Substitutions in a minibinder against a Penicillium ASCH domain-containing protein

The starting design is a helical minibinder of 66 residues: QLKELKKMTLDEFEEKLDELQDVMQEAQKVKPELMEILFAGDDKTEEEMKKVKKLVIKVIKKKEKQ

Its target is an ASCH domain-containing protein from Penicillium: MLLPTKSSSDIFMSIKPEHMRNIASGAKNHEYRGYLLPPSVRRIWFYTTSPVKRLEYVARISAGKPPGNVPNDDGIGNADFNAGKKKSKYGYEIISLWMLKESISLERAISTNILKGAPQKYCWVPVSLIRSRPLDEQHRVISNISEDHPGERKKETR

Every structure and every effect on binding described here is a computer prediction, and none is measured.

The binder sits on the target mainly through its fourth helix and the following loop. From the helix, E33 rests against target S50, E36 hydrogen bonds to target Y47 and S50, and F39 lies across target A118, P119 and Q120. From the loop, A40 meets target S14, I15 and K16, D42 reaches target G34 and S88, and D43 engages target K16 and H19. Farther out, binder D11 and E48 form salt bridges with target K87 and K16, respectively. Each mutant is made from the best design so far, called the template, and compared with it.

F39R puts arginine in place of the phenylalanine that covers target A118, P119 and Q120. The mutant ranks far lower, and the binder can no longer be placed reliably on the target. A flexible, charged side chain is probably a poor match for the nonpolar surface of alanine and proline.

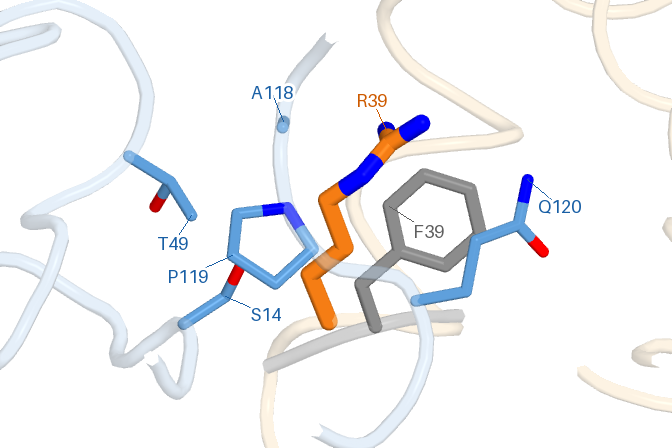
F39R is shown near target A118, P119 and Q120, with the old side chain in gray, the new one in orange and target residues in blue. Each close-up shows one of several predicted models, with close polar atoms joined by dashes; only those that persist from model to model count as bonds in the text.

F39L exchanges the same ring for a smaller, aliphatic side chain. Computed binding goes down. Leucine still touches target P119 and Q120 but misses A118, and binder E33 and E48 lose their contacts. Taken with the arginine result, this suggests that the patch needs both nonpolar character and the breadth of a ring. F39 stays.

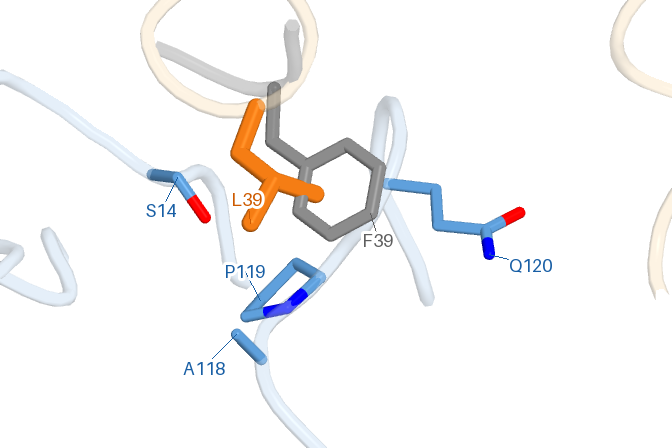
F39L is shown with target S14, A118, P119 and Q120.

D42N removes the charge from a loop aspartate that hydrogen bonds to target S88 and to the backbone of G34 and S88. The ranking is about the same, and the template keeps aspartate. Asparagine only grazes target Y32, while the backbone of binder A40 gains a hydrogen bond to target R33. Either the old bonds contribute little or the new one compensates.

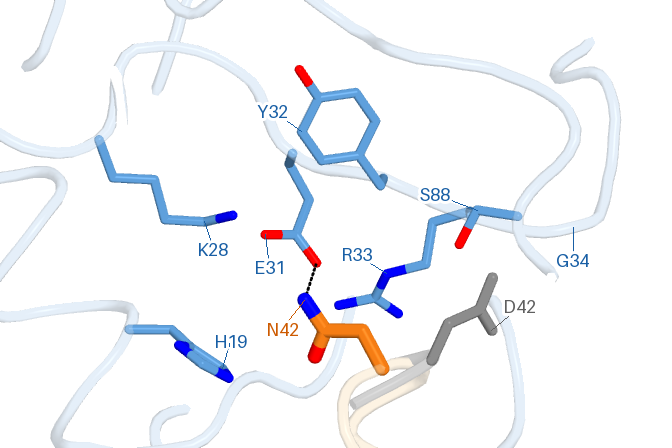
D42N is shown among target residues including Y32, R33, G34 and S88.

L20M alters the link between the second and third helices, where leucine has no lasting contact with the target. This mutant ranks higher and becomes the template. Methionine makes no lasting contact either, so the contacts do not explain the gain. Its flexible side chain may help the neighboring helices settle.

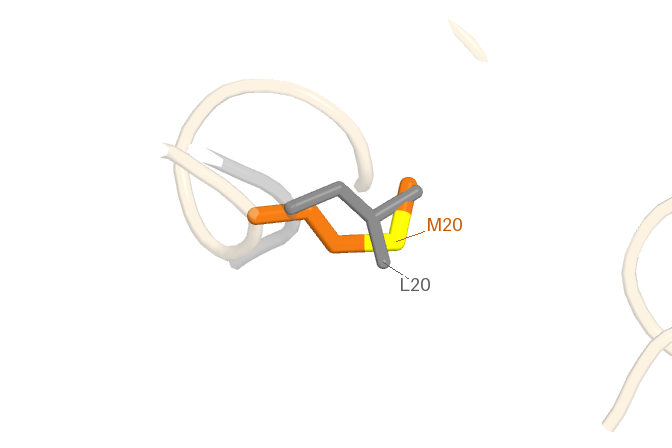
L20M is shown, with no target residue near enough to draw.

E36R reverses the charge of the fourth-helix glutamate that hydrogen bonds to target Y47 and S50 and lies against T49. Computed binding drops sharply, and E36 is retained. No dependable arrangement of the complex emerges. The target's hydroxyls and backbone here probably donate hydrogen bonds to the carboxylate, a role that the longer arginine, itself a donor, cannot take over.

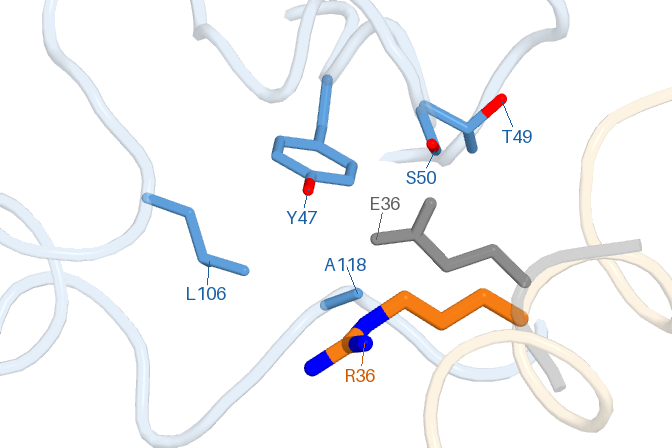
E36R is shown with target Y47, T49, S50, L106 and A118.

D42V places valine at the loop position that touches and hydrogen bonds to target S88. It ranks far below the template, with no trustworthy placement of the binder, and is dropped. Since neutral asparagine is tolerated, loss of charge alone is an unlikely cause. A nonpolar side chain that branches next to the backbone may not suit the loop's shape or its polar surroundings.

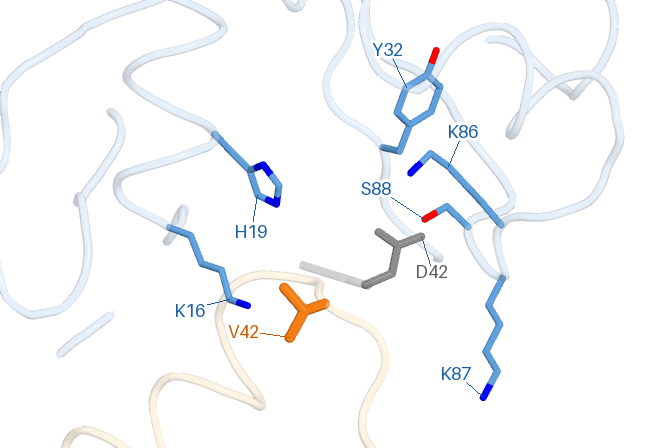
D42V is shown among target residues including Y32, K86, K87 and S88.

L17H introduces histidine in the second helix, at a leucine with no persistent target contact. The modelled interaction gets stronger, and the substitution is carried forward. H17 hydrogen bonds to the backbone of target Q120. Binder D18 now meets target K121 and binder Q28 bonds to the backbone of target A118, although the salt bridge from E48 to target K16 disappears. The polar ring seems to draw more of the binder onto this target loop with a bond that leucine's side chain cannot make.

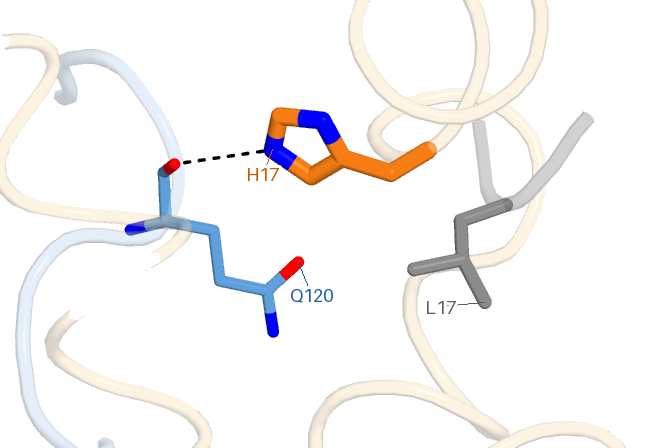
L17H is shown beside target Q120.

V30E, in the third helix, comes together with I37L, in the fourth. Neither original residue touches the target consistently. Computed binding goes up, and both enter the template. E30 stays clear of the target, L37 brushes target K16, and binder Q21 now rests on target Q120. A small adjustment in how the helices sit is plausible, but the gain cannot be assigned to either substitution.

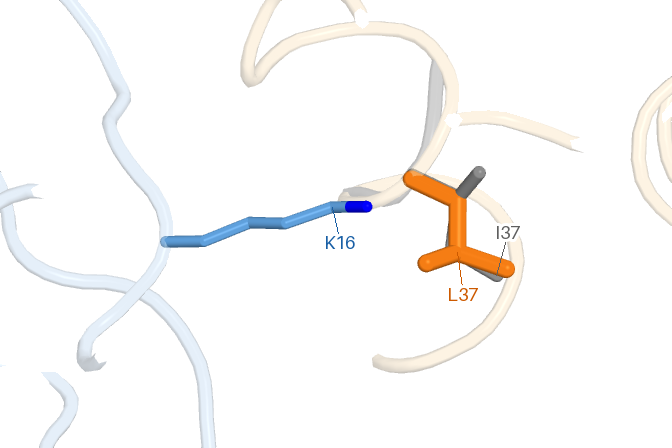
I37L, made together with V30E, is shown beside target K16.

M24Y replaces a third-helix methionine that lies against target Q120 in the current template. The mutant ranks lower and is set aside. Tyrosine hardly reaches Q120, binder Q21 stops resting on that residue, and binder E15 and D18 lose contacts with target K121. New contacts from D42 to target S88 and from D43 to target K16 do not make up the difference. The rigid ring probably fits this spot less well than a pliable methionine.

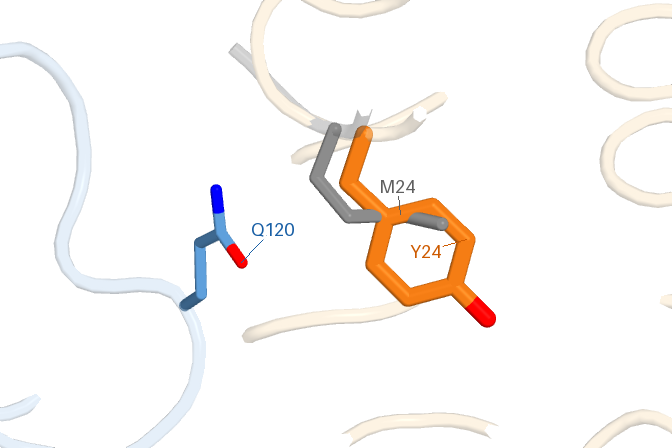
M24Y is shown beside target Q120.

K6E is next combined with M24Y, pairing a charge reversal in the first helix, away from the interface, with replacement of the methionine on target Q120. The modelled interaction gets weaker, so neither is kept. E6 finds no partner, Y24 again only skims Q120, and the same contacts of binder E15, D18 and Q21 vanish, despite new hydrogen bonds from binder Q25 and D42. The resemblance to M24Y alone points to tyrosine as the main cause.

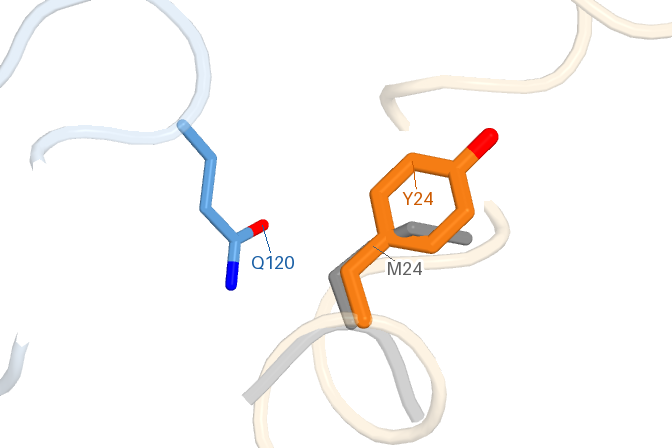
M24Y, here paired with K6E, is shown beside target Q120.

L38V shortens a fourth-helix residue that has no regular contact with the target. Computed binding goes down, and leucine stays. Valine is also out of contact, but the bonding shifts elsewhere: binder H17, M24 and Q28 gain hydrogen bonds to target Q120, Q21 loses its own, and E15 and D18 lose contacts with target K121. Valine is smaller and less favorable in helices, so it may disturb the fold that positions these residues.

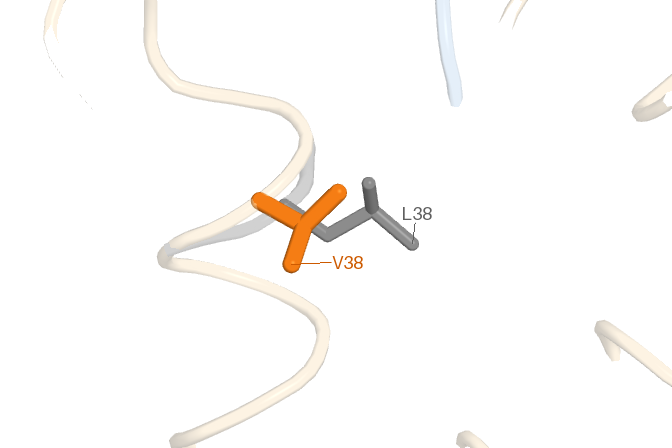
L38V is shown, with no target residue in drawing range.

D43N swaps acid for amide at a loop residue that hydrogen bonds to target H19 and, through its backbone, to target K16. The mutant ranks far lower and is discarded. Its position on the target becomes uncertain. Because the two side chains are almost the same size, the likely requirement is the carboxylate, which can accept a bond from histidine and complement the nearby lysine.

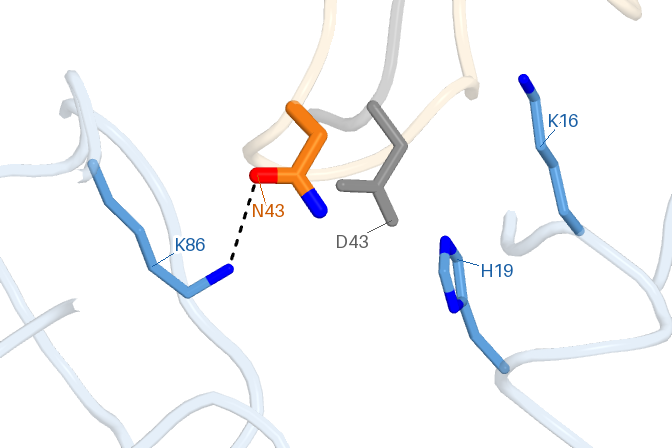
D43N is shown with target K16, H19 and K86.

K51A trims a fifth-helix lysine that has no stable partner on the target. Computed binding is essentially unchanged, and the template stands. Alanine has no partner either, consistent with a position that matters little to the interface.

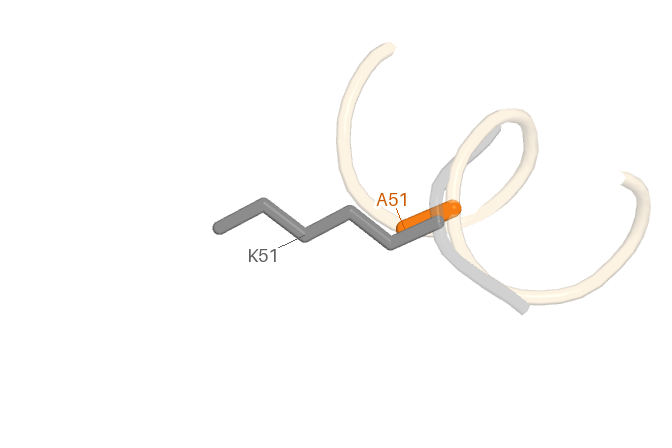
K51A is shown, with no target residue close by.

E15L changes a second-helix glutamate whose backbone hydrogen bonds to target K121. The modelled interaction weakens, and E15 is retained. The backbone bond survives, but binder H17 no longer rests on target K121, nor binder Q21 on target Q120. The acid may help through longer-range attraction to the lysine, or simply suit this position better than a nonpolar group.

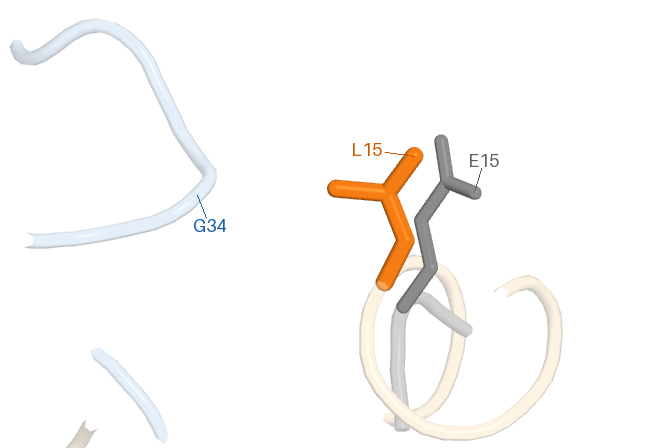
E15L is shown with target G34.

K31Q, in the loop before the fourth helix, is paired with L38V. Neither template residue has a sustained target contact. Computed binding falls steeply, and the pair is rejected. Both new residues remain off the target. Binder E15 and H17 lose contacts with target K121 and Q21 loses its bond to target Q120, while binder D42 and D43 gain contacts. The drop exceeds that of L38V alone, suggesting that K31Q adds an indirect cost, at least alongside valine.

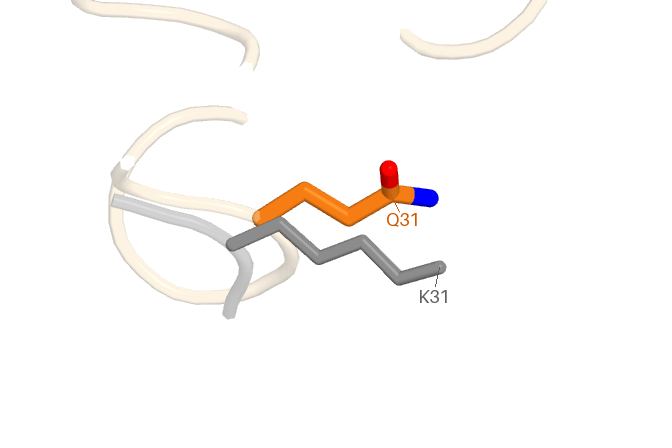
K31Q, made together with L38V, is shown with no target residue near enough to draw.

K63R exchanges one basic residue for another in the fifth helix, at a site out of contact with the target. It ranks about level with the template and is not adopted. Arginine stays off the target too, and a hydrogen bond gained between binder D42 and target S88 brings no evident benefit.

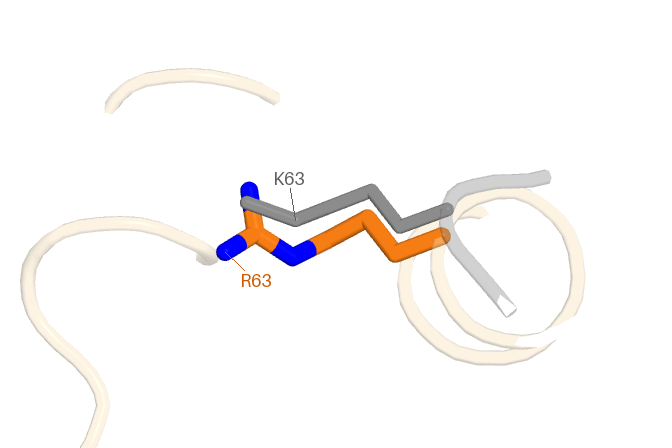
K63R is shown, with no target residue in drawing range.

L37W puts a bulky indole where leucine lightly touches target K16. The modelled interaction gets much weaker, so L37 remains. Tryptophan does lie against K16, binder E14 gains a salt bridge to target K87, and H17 gains a backbone bond to target Q120. However, E15 and H17 lose contacts with target K121, and Q21 loses its bond to Q120. The extra bulk may shift the binder out of register with that loop.

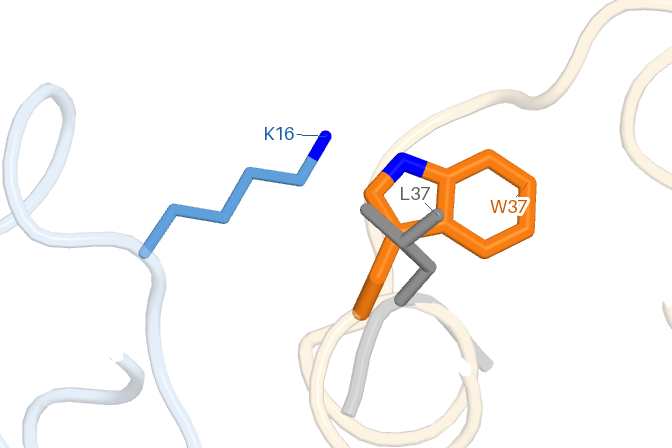
L37W is shown beside target K16.

E36N and A40S together change the glutamate bonded to target Y47 and S50 and the loop alanine nestled against target S14 and I15. This mutant ranks far lower and is not kept. N36 touches only target T49, while S40 keeps target I15 and adds a backbone bond to target R33. Binder Q21 and M24 no longer rest on target Q120, and Q25 loses its bond to target K116. The shorter, neutral asparagine probably cannot replace glutamate's hydrogen bonds, though serine may share the blame.

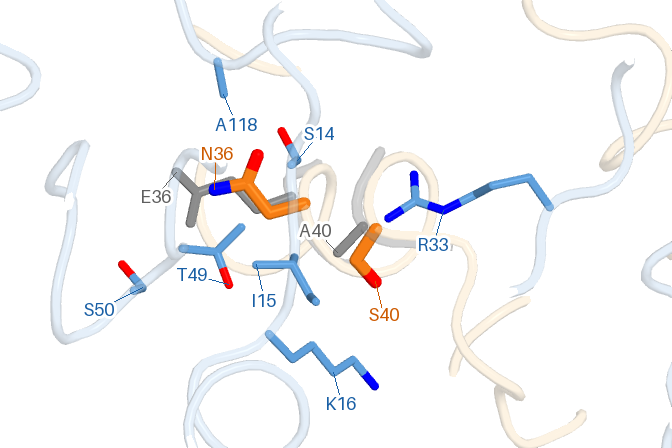
E36N and A40S are shown among target residues including S14, I15, R33, T49 and S50.

The best design carries L17H, L20M, V30E and I37L, and it ranks far higher than the start, with a confidently predicted interface. Its sequence is: QLKELKKMTLDEFEEKHDEMQDVMQEAQKEKPELMELLFAGDDKTEEEMKKVKKLVIKVIKKKEKQ

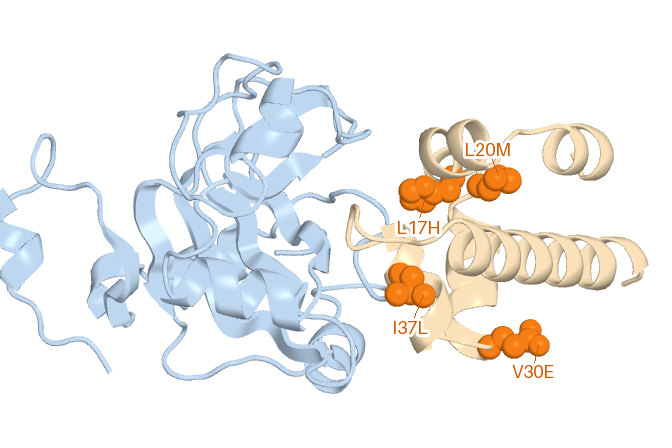
The whole final complex is shown with the target in pale blue, the binder in pale orange and the side chains that differ from the start as orange spheres.

For this target, the predictions favor a binder anchored by the fourth helix and its following loop. That means glutamate at 36 to bond with target Y47 and S50, a broad nonpolar ring at 39 over target A118 to Q120, and aspartate at 43 beside target K16 and H19. Position 42 appears to need a small polar side chain, with charge optional. Alanine at 40 fits against target S14 and I15, although it is never varied alone.

They also favor a second area of contact along the target loop from K116 to K121, with histidine at 17, flexible methionine at 24 and glutamate at 15, supported by binder D18, Q21, Q25 and Q28. Losing contacts with target Q120 and K121 repeatedly accompanies weaker computed binding, even when others appear elsewhere. Residues with little or no target contact matter too, with M20, L38 and the pair E30 and L37 preferred. The changes to avoid are arginine at 36 or 39, leucine at 15 or 39, asparagine at 43, valine at 38 or 42, and large aromatic rings at 24 or 37.